Student: The target is the phosphocarrier protein HPr from Spirochaetota. Its sequence is: MKIELTVINKSGLHAKPASLIVETASRFKNTKINIIKNSSTINAKSILGILSLEANQGTSLVFEANGREENEALQALKNLFDLHFGELPGGKP

The starting design is a 66-residue minibinder: QERRRAIEEALRLMEASRSGEARRFARSFRERLENGGDLDEVFREHDQRLFYFLREALREEERRQQ

A model of the two together, with the target as the first chain:
């Protein structure tokens, strides 16, 4: 299954959002979760992979989940994006 | 594209940690990147520790902002 999520956070997928994505994705042990940016694919359960995406504000990412929990995993990741990773708009340097 | 901003931020957070282990890990990681280290090797051997120390540094930073 696939969904498209857009990075709204002003600082992009910096350390805190990246950590929350890994934490959320890692809950789904029976599901493979990938992030696709342009032609690059990385494991959503890899902190270095996510940090290396350089996903800035406005970047669209495709999340792909395949496994027993694929619907639950994508819904949890969508909820995380909808809450803006718990950050105030305009995130501070 | 001179530097990866997200990775640099993560390293700075861990380098400012009160945990000596987090600081030593971050400095070793930074050295590997600066010396042209193999990112695939770094991914396989250090990803879980990077996540662990980064998460602890983030919690430390959030407490300081209360």
């Amino acid at each position: 299954m696939k969904i498209e999520l857009t990075v709204i956070n002003k600082s992009g997928l910096h350390a805190k959002p990246a950590s929350l994505i890994v934490e959320t994705a890692s809950r789904f042990k029976n599901t493979k979760i990938n992030i696709i940016k342009n032609s690059s694919t990385i494991n959503a359960k890899s902190i270095l992979g996510i940090l290396s995406l350089e996903a800035n504000q406005g970047t669209s990412l495709v999340f792909e989940a395949n496994g027993r929990e694929e619907n639950e995993a994508l819904q949890a990741l969508k909820n995380l994006f909808d809450l803006h990773f718990g950050e105030l708009p305009g995130g501070k340097p | 594209q001179e530097r990866r901003r997200a990775i640099e931020e993560a390293l700075r957070l861990m380098e400012a940690s009160r945990s000596g282990e987090a600081r030593r890990f971050a400095r070793s990681f930074r050295e590997r990147l600066e010396n042209g280290g193999d990112l695939d090797e770094v991914f396989r051997e250090h990803d879980q520790r990077l996540f662990y120390f980064l998460r602890e540094a983030l919690r430390e930073e959030e407490r300081r902002q209360q």

Where does it sit?

Tutor: The site takes in the target's helical stretches A15 to E23 and I47 to S52, plus nearby loop residues such as H14, S46 and N56. All structures and binding effects here come from computed models of the complex, not from measurements.

Student: Is the binder's double mutation A6Y and L13I an upgrade?

Tutor: Yes, a predicted upgrade, so it becomes the incumbent, the design later mutants build on and are compared with. In helix 1, A6 touches only target L51. Y6 also lies against target G12, L13, H14 and E54, and hydrogen-bonds to N56 and the S11 backbone. Binder position 13 grazes target A15 either way. Elsewhere, binder R5 bonds to target N56 and R59 pairs with target E23, while L58 leaves target A15. Tyrosine's reach may explain the gain, but the mutations aren't separated.

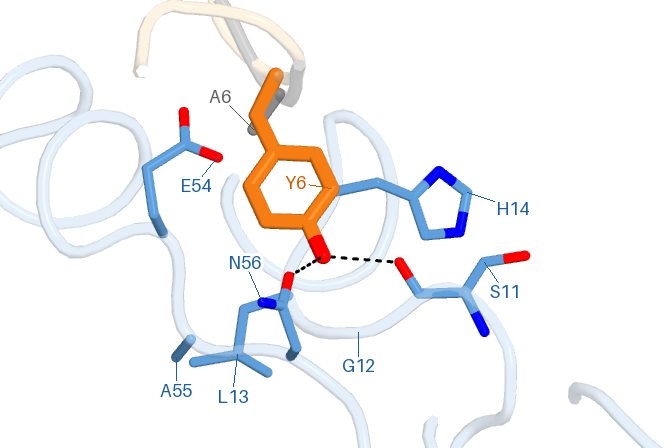
A6Y, with the old side chain gray and the new one orange, beside target residues including S11, H14 and N56 in blue. These views use one predicted model apiece and draw its polar contacts as dashes; only those that persist from model to model count as bonds in the text.

Student: Are R55H and L58Y together beneficial, detrimental or neutral?

Tutor: Highly detrimental, as modelled. In helix 3, position 55 still skims target S19 and E23, and position 58 still meets target K16. Y6 loses target L13, which hardly explains so large a drop.

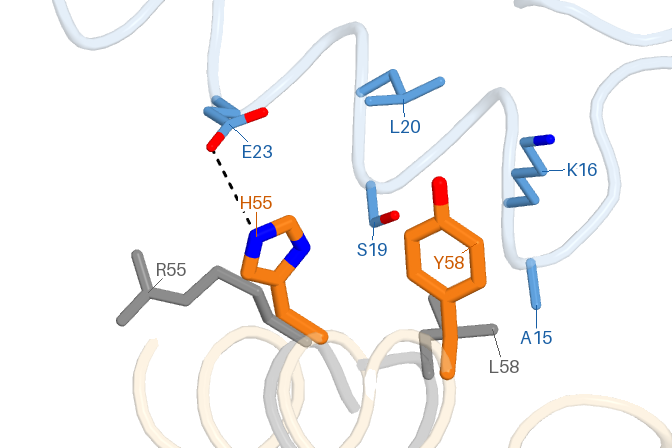
R55H and L58Y near target K16, S19 and E23.

Student: How would you sort L54V with R55L: stronger binder, weaker binder or no change?

Tutor: A weaker binder, by prediction. In helix 3, L54 spans target A15 and I47, whereas the shorter valine reaches only I47. Position 55 stays marginal. Lost hydrophobic contact is a plausible cause, though R55L may contribute.

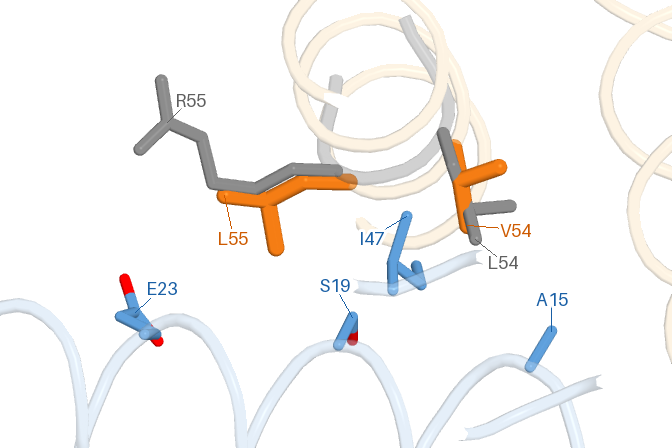
L54V and R55L with target A15, S19, E23 and I47.

Student: With R3G, is binding tightened or loosened?

Tutor: Seemingly neither, in the model. This loop arginine rests on target E54, and glycine nearly gives up that contact, suggesting it matters little. The incumbent stays.

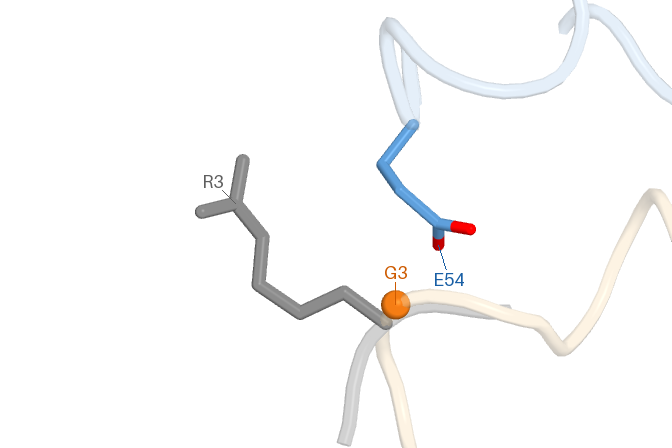
R3G beside target E54.

Student: Is Y6G with F51H an upgrade?

Tutor: No, a predicted downgrade. Glycine drops tyrosine's contacts, keeping a faint touch on target L51, and R5 loses its bond to target N56. In helix 3, H51 keeps phenylalanine's contacts with target S19, V22, E23 and I47 and adds hydrogen bonding to S19. The cost could come from the missing side chain, glycine's poor fit in helices, or the more polar ring at 51.

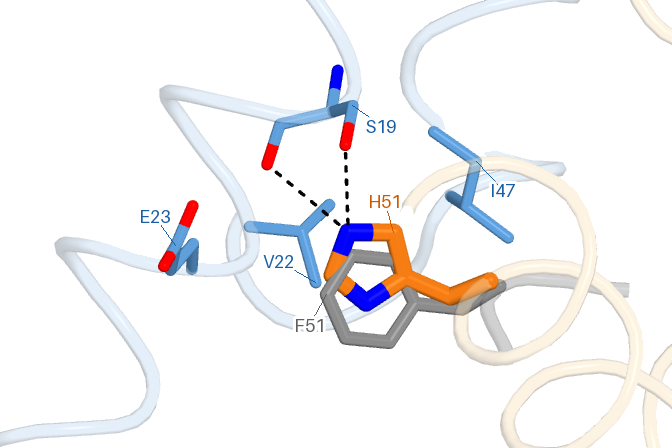
F51H among target S19, V22, E23 and I47.

Student: Which label suits V42I: beneficial, detrimental or neutral?

Tutor: Neutral, as computed, and it isn't kept. This helix 3 residue only brushes target L48, with or without the extra carbon.

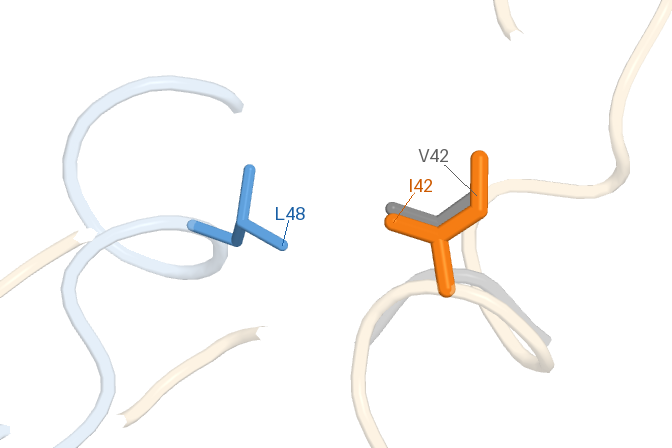
V42I near target L48.

Student: Does Y6H give a stronger binder, a weaker one or no change?

Tutor: No real change is predicted, so Y6 stays. Histidine loses target L51 and N56, but still lies along G12 to H14 and hydrogen-bonds with S11, L13 and E54. A smaller polar ring apparently serves these loops about as well.

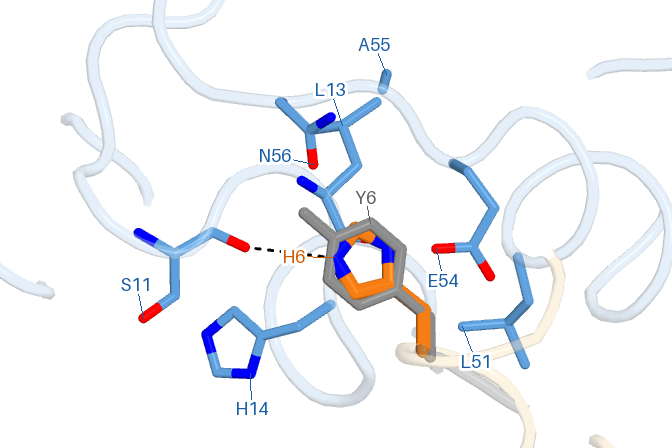
Y6H with target S11, L13, H14 and E54.

Student: Do D47E and L50E tighten or loosen binding?

Tutor: They loosen it greatly, by the look of the prediction. In helix 3, D47 hydrogen-bonds to target S46 and the backbone of I47 and L48, as suits a carboxylate at the start of a helix. The longer glutamate loses those bonds. L50 covers target I47 and L48, while E50 meets only L48 and brings charge to a greasy patch. Binder I7 gains target S52, and R59 loses target E23. Either mutation could do the damage.

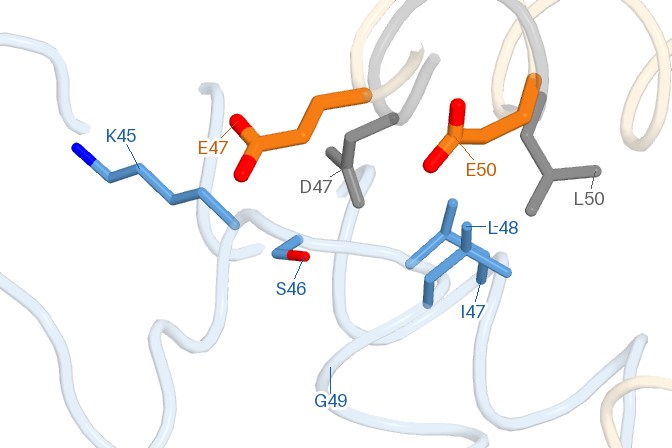
D47E and L50E beside target S46, I47 and L48.

Student: Is A10R an upgrade?

Tutor: No, a large predicted downgrade. A10 in helix 1 lies just within reach of target A15 and L51. With arginine the binder can't be placed reliably, so its contacts are unknown. Perhaps there is no room for a long, charged side chain.

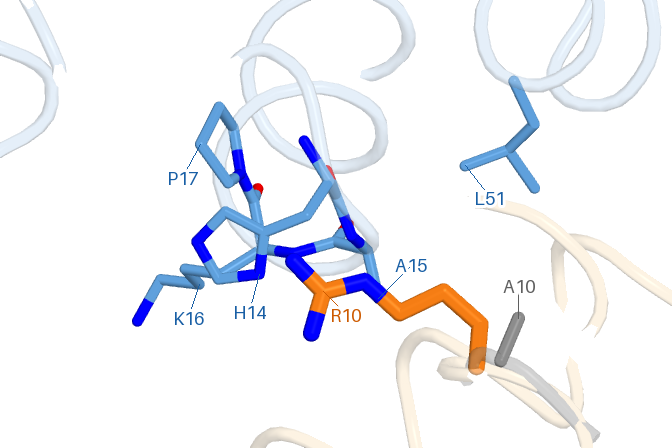
A10R laid onto the earlier design's pose, near target H14, A15 and L51.

Student: Choose a label for R59K: beneficial, detrimental or neutral.

Tutor: Neutral in the model, and not adopted. Lysine loses this helix 3 salt bridge to target E23, while binder R5 gains one with target E54. The original bridge may be dispensable, or the new one may compensate.

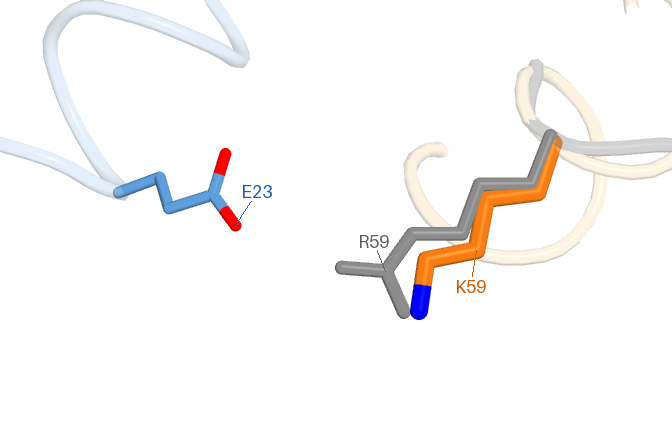
R59K near target E23.

Student: Where does Y6R with E9D fall: stronger, weaker or unchanged?

Tutor: Far weaker, as predicted. E9 in helix 1 lies against target H14 and hydrogen-bonds to it and the A15 backbone; the shorter aspartate holds no lasting contact. R6 keeps target S11, L51 and N56 but loses the other loop contacts. Binder R5 and I7 also lose contacts, while E2 and R3 gain some. Lost reach at 9 is a reasonable suspect, though not isolated.

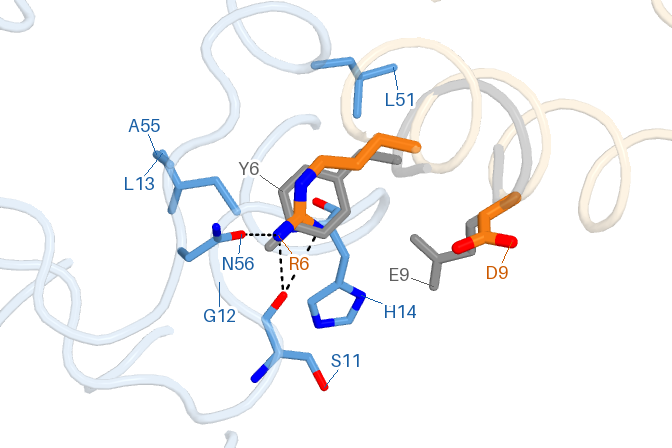
Y6R and E9D with target S11, H14, L51 and N56.

Student: Is binding tightened or loosened by Y6D?

Tutor: Neither, the prediction suggests, so Y6 remains. Aspartate touches target H14, L51 and E54 and gains a backbone hydrogen bond with E54, but loses the S11 and N56 bonds and sits near E54's like charge. That tolerance suggests tyrosine's particular bonds aren't essential.

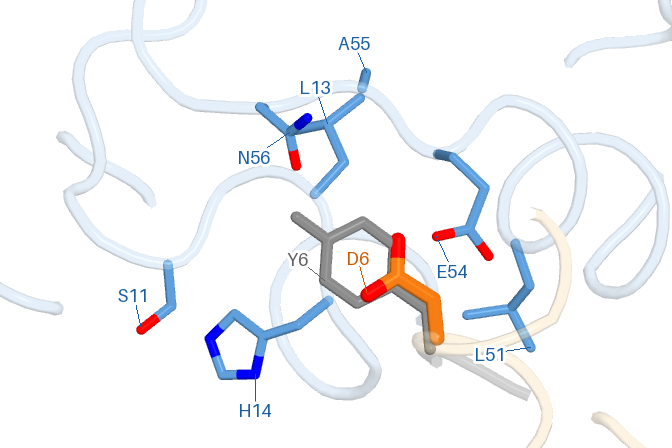
Y6D near target H14, L51 and E54.

Student: Is L58F an upgrade?

Tutor: No, a computed downgrade. Leucine rests on target K16, and phenylalanine adds target A15. Extra contact doesn't help here, possibly because a rigid ring fits less comfortably.

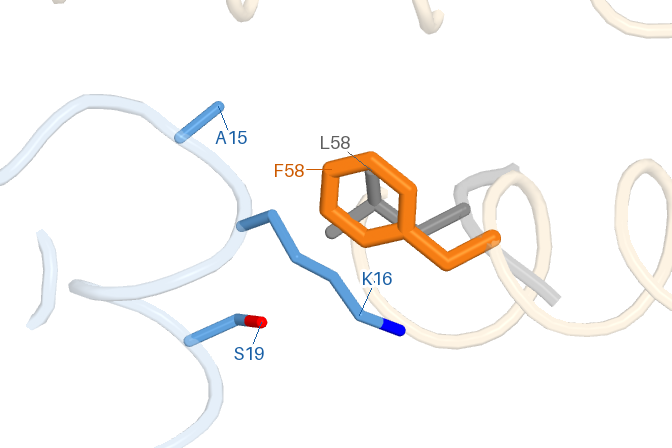
L58F beside target A15, K16 and S19.

Student: And L58Y alone: beneficial, detrimental or neutral?

Tutor: Strongly detrimental, by prediction. Tyrosine meets target K16 and S19, and binder E62 gains packing against K16, so the contacts don't explain it. Still, both rings fare worse than leucine, and this mutation could account for the earlier drop alongside R55H.

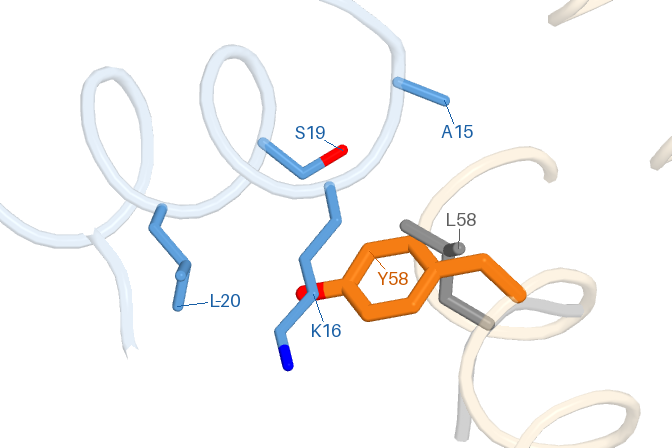
L58Y beside target K16, S19 and L20.

Student: Sort H46N: stronger binder, weaker binder or no change?

Tutor: A stronger binder, as modelled, and the new incumbent. H46 in helix 3 has no stable target contact, and asparagine only grazes target L48. That leaves the gain unexplained, though a smaller neighbor might help binder D47 settle.

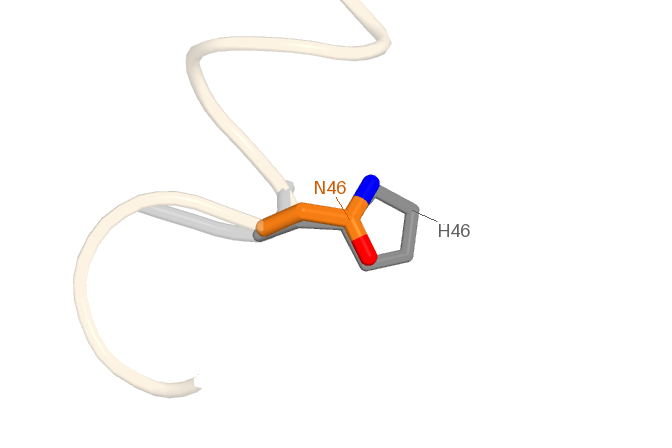
H46N on the binder, with no target residue close enough to draw.

Student: Does I7V tighten or loosen binding?

Tutor: It loosens it, going by the model. I7 in helix 1 contacts target L48 and L51; valine keeps only L51, and Y6 slips off target G12. Isoleucine's extra carbon seems to help span this hydrophobic patch.

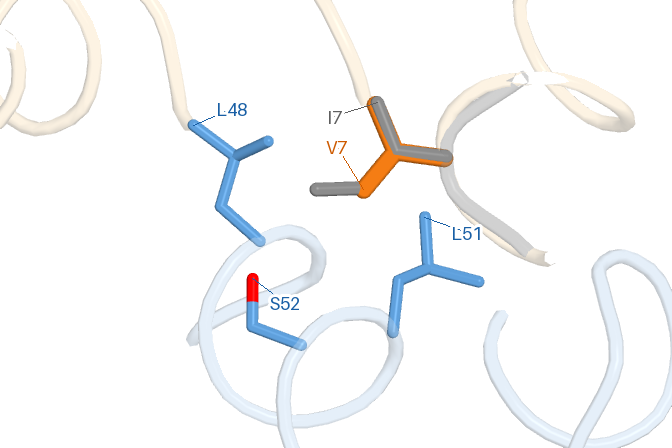
I7V with target L48, L51 and S52.

Student: Is F51W with R59K an upgrade?

Tutor: No, more of a predicted sidegrade, and neither is kept. Tryptophan retains target V22, E23 and I47 but loses S19, and lysine again drops the bridge to target E23. Since R59K alone looks neutral, position 51 seems to accept a larger ring.

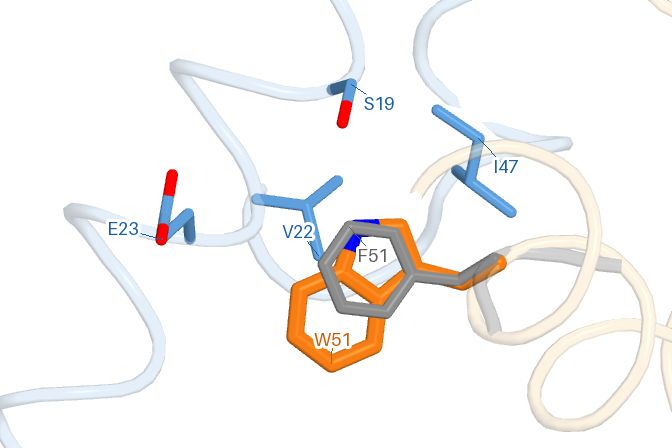
F51W among target S19, V22, E23 and I47.

Student: Is R3Y with F43L beneficial, detrimental or neutral?

Tutor: Detrimental, as computed. Position 3 goes from skimming target E54 to a backbone hydrogen bond with it, and binder R4 gains one too. In helix 3, L43 touches target L48 as F43 does. L58 regains target A15, but I7 loses target L51. The smaller residue at 43 may support the hydrophobic cluster less well, though R3Y can't be excluded.

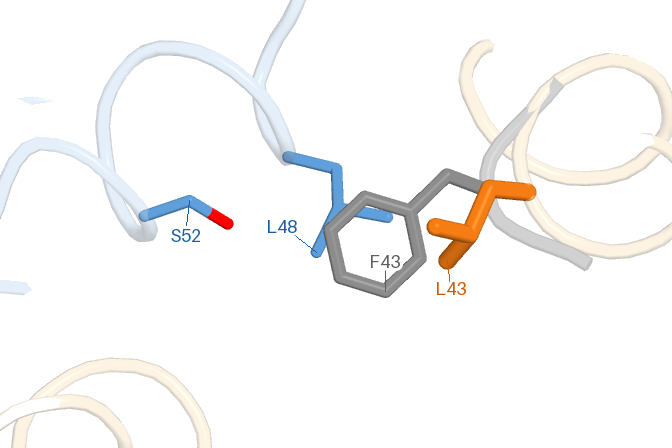
F43L near target L48 and S52.

Student: Which design comes out best overall?

Tutor: The one carrying A6Y, L13I and H46N, predicted to bind far better than the start: QERRRYIEEALRIMEASRSGEARRFARSFRERLENGGDLDEVFRENDQRLFYFLREALREEERRQQ

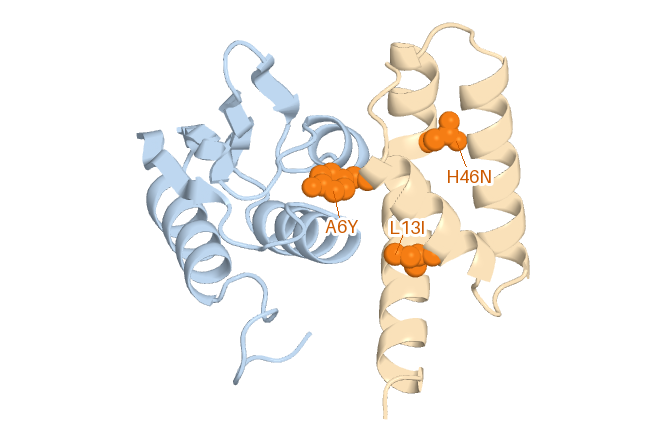
The final complex, with the target pale blue, the binder pale orange and side chains that differ from the start as orange spheres.

Student: What does this target want from a binder?

Tutor: The predictions favor hydrophobic cover for target A15, I47, L48 and L51, supplied by binder I7, F29, F43, L50 and L54, with phenylalanine or tryptophan at 51 against target V22 and I47. They also favor acids of matching reach: E9 for target H14 and the A15 backbone, and D47 for target S46 and the backbone beyond it. Support for both acids comes from double mutants.

At the edges, the models favor leucine at binder 58 beside target K16, which also pairs with binder E62, and asparagine over histidine at 46. Position 6 accepts tyrosine, histidine or aspartate, and positions 3, 42 and 59 show some latitude. The predictions argue against arginine at 10, phenylalanine or tyrosine at 58, and shortening I7. Less certainly, they discourage glycine at 6, trimming F43 or L54, putting charge at 50, and changing the length of E9 or D47.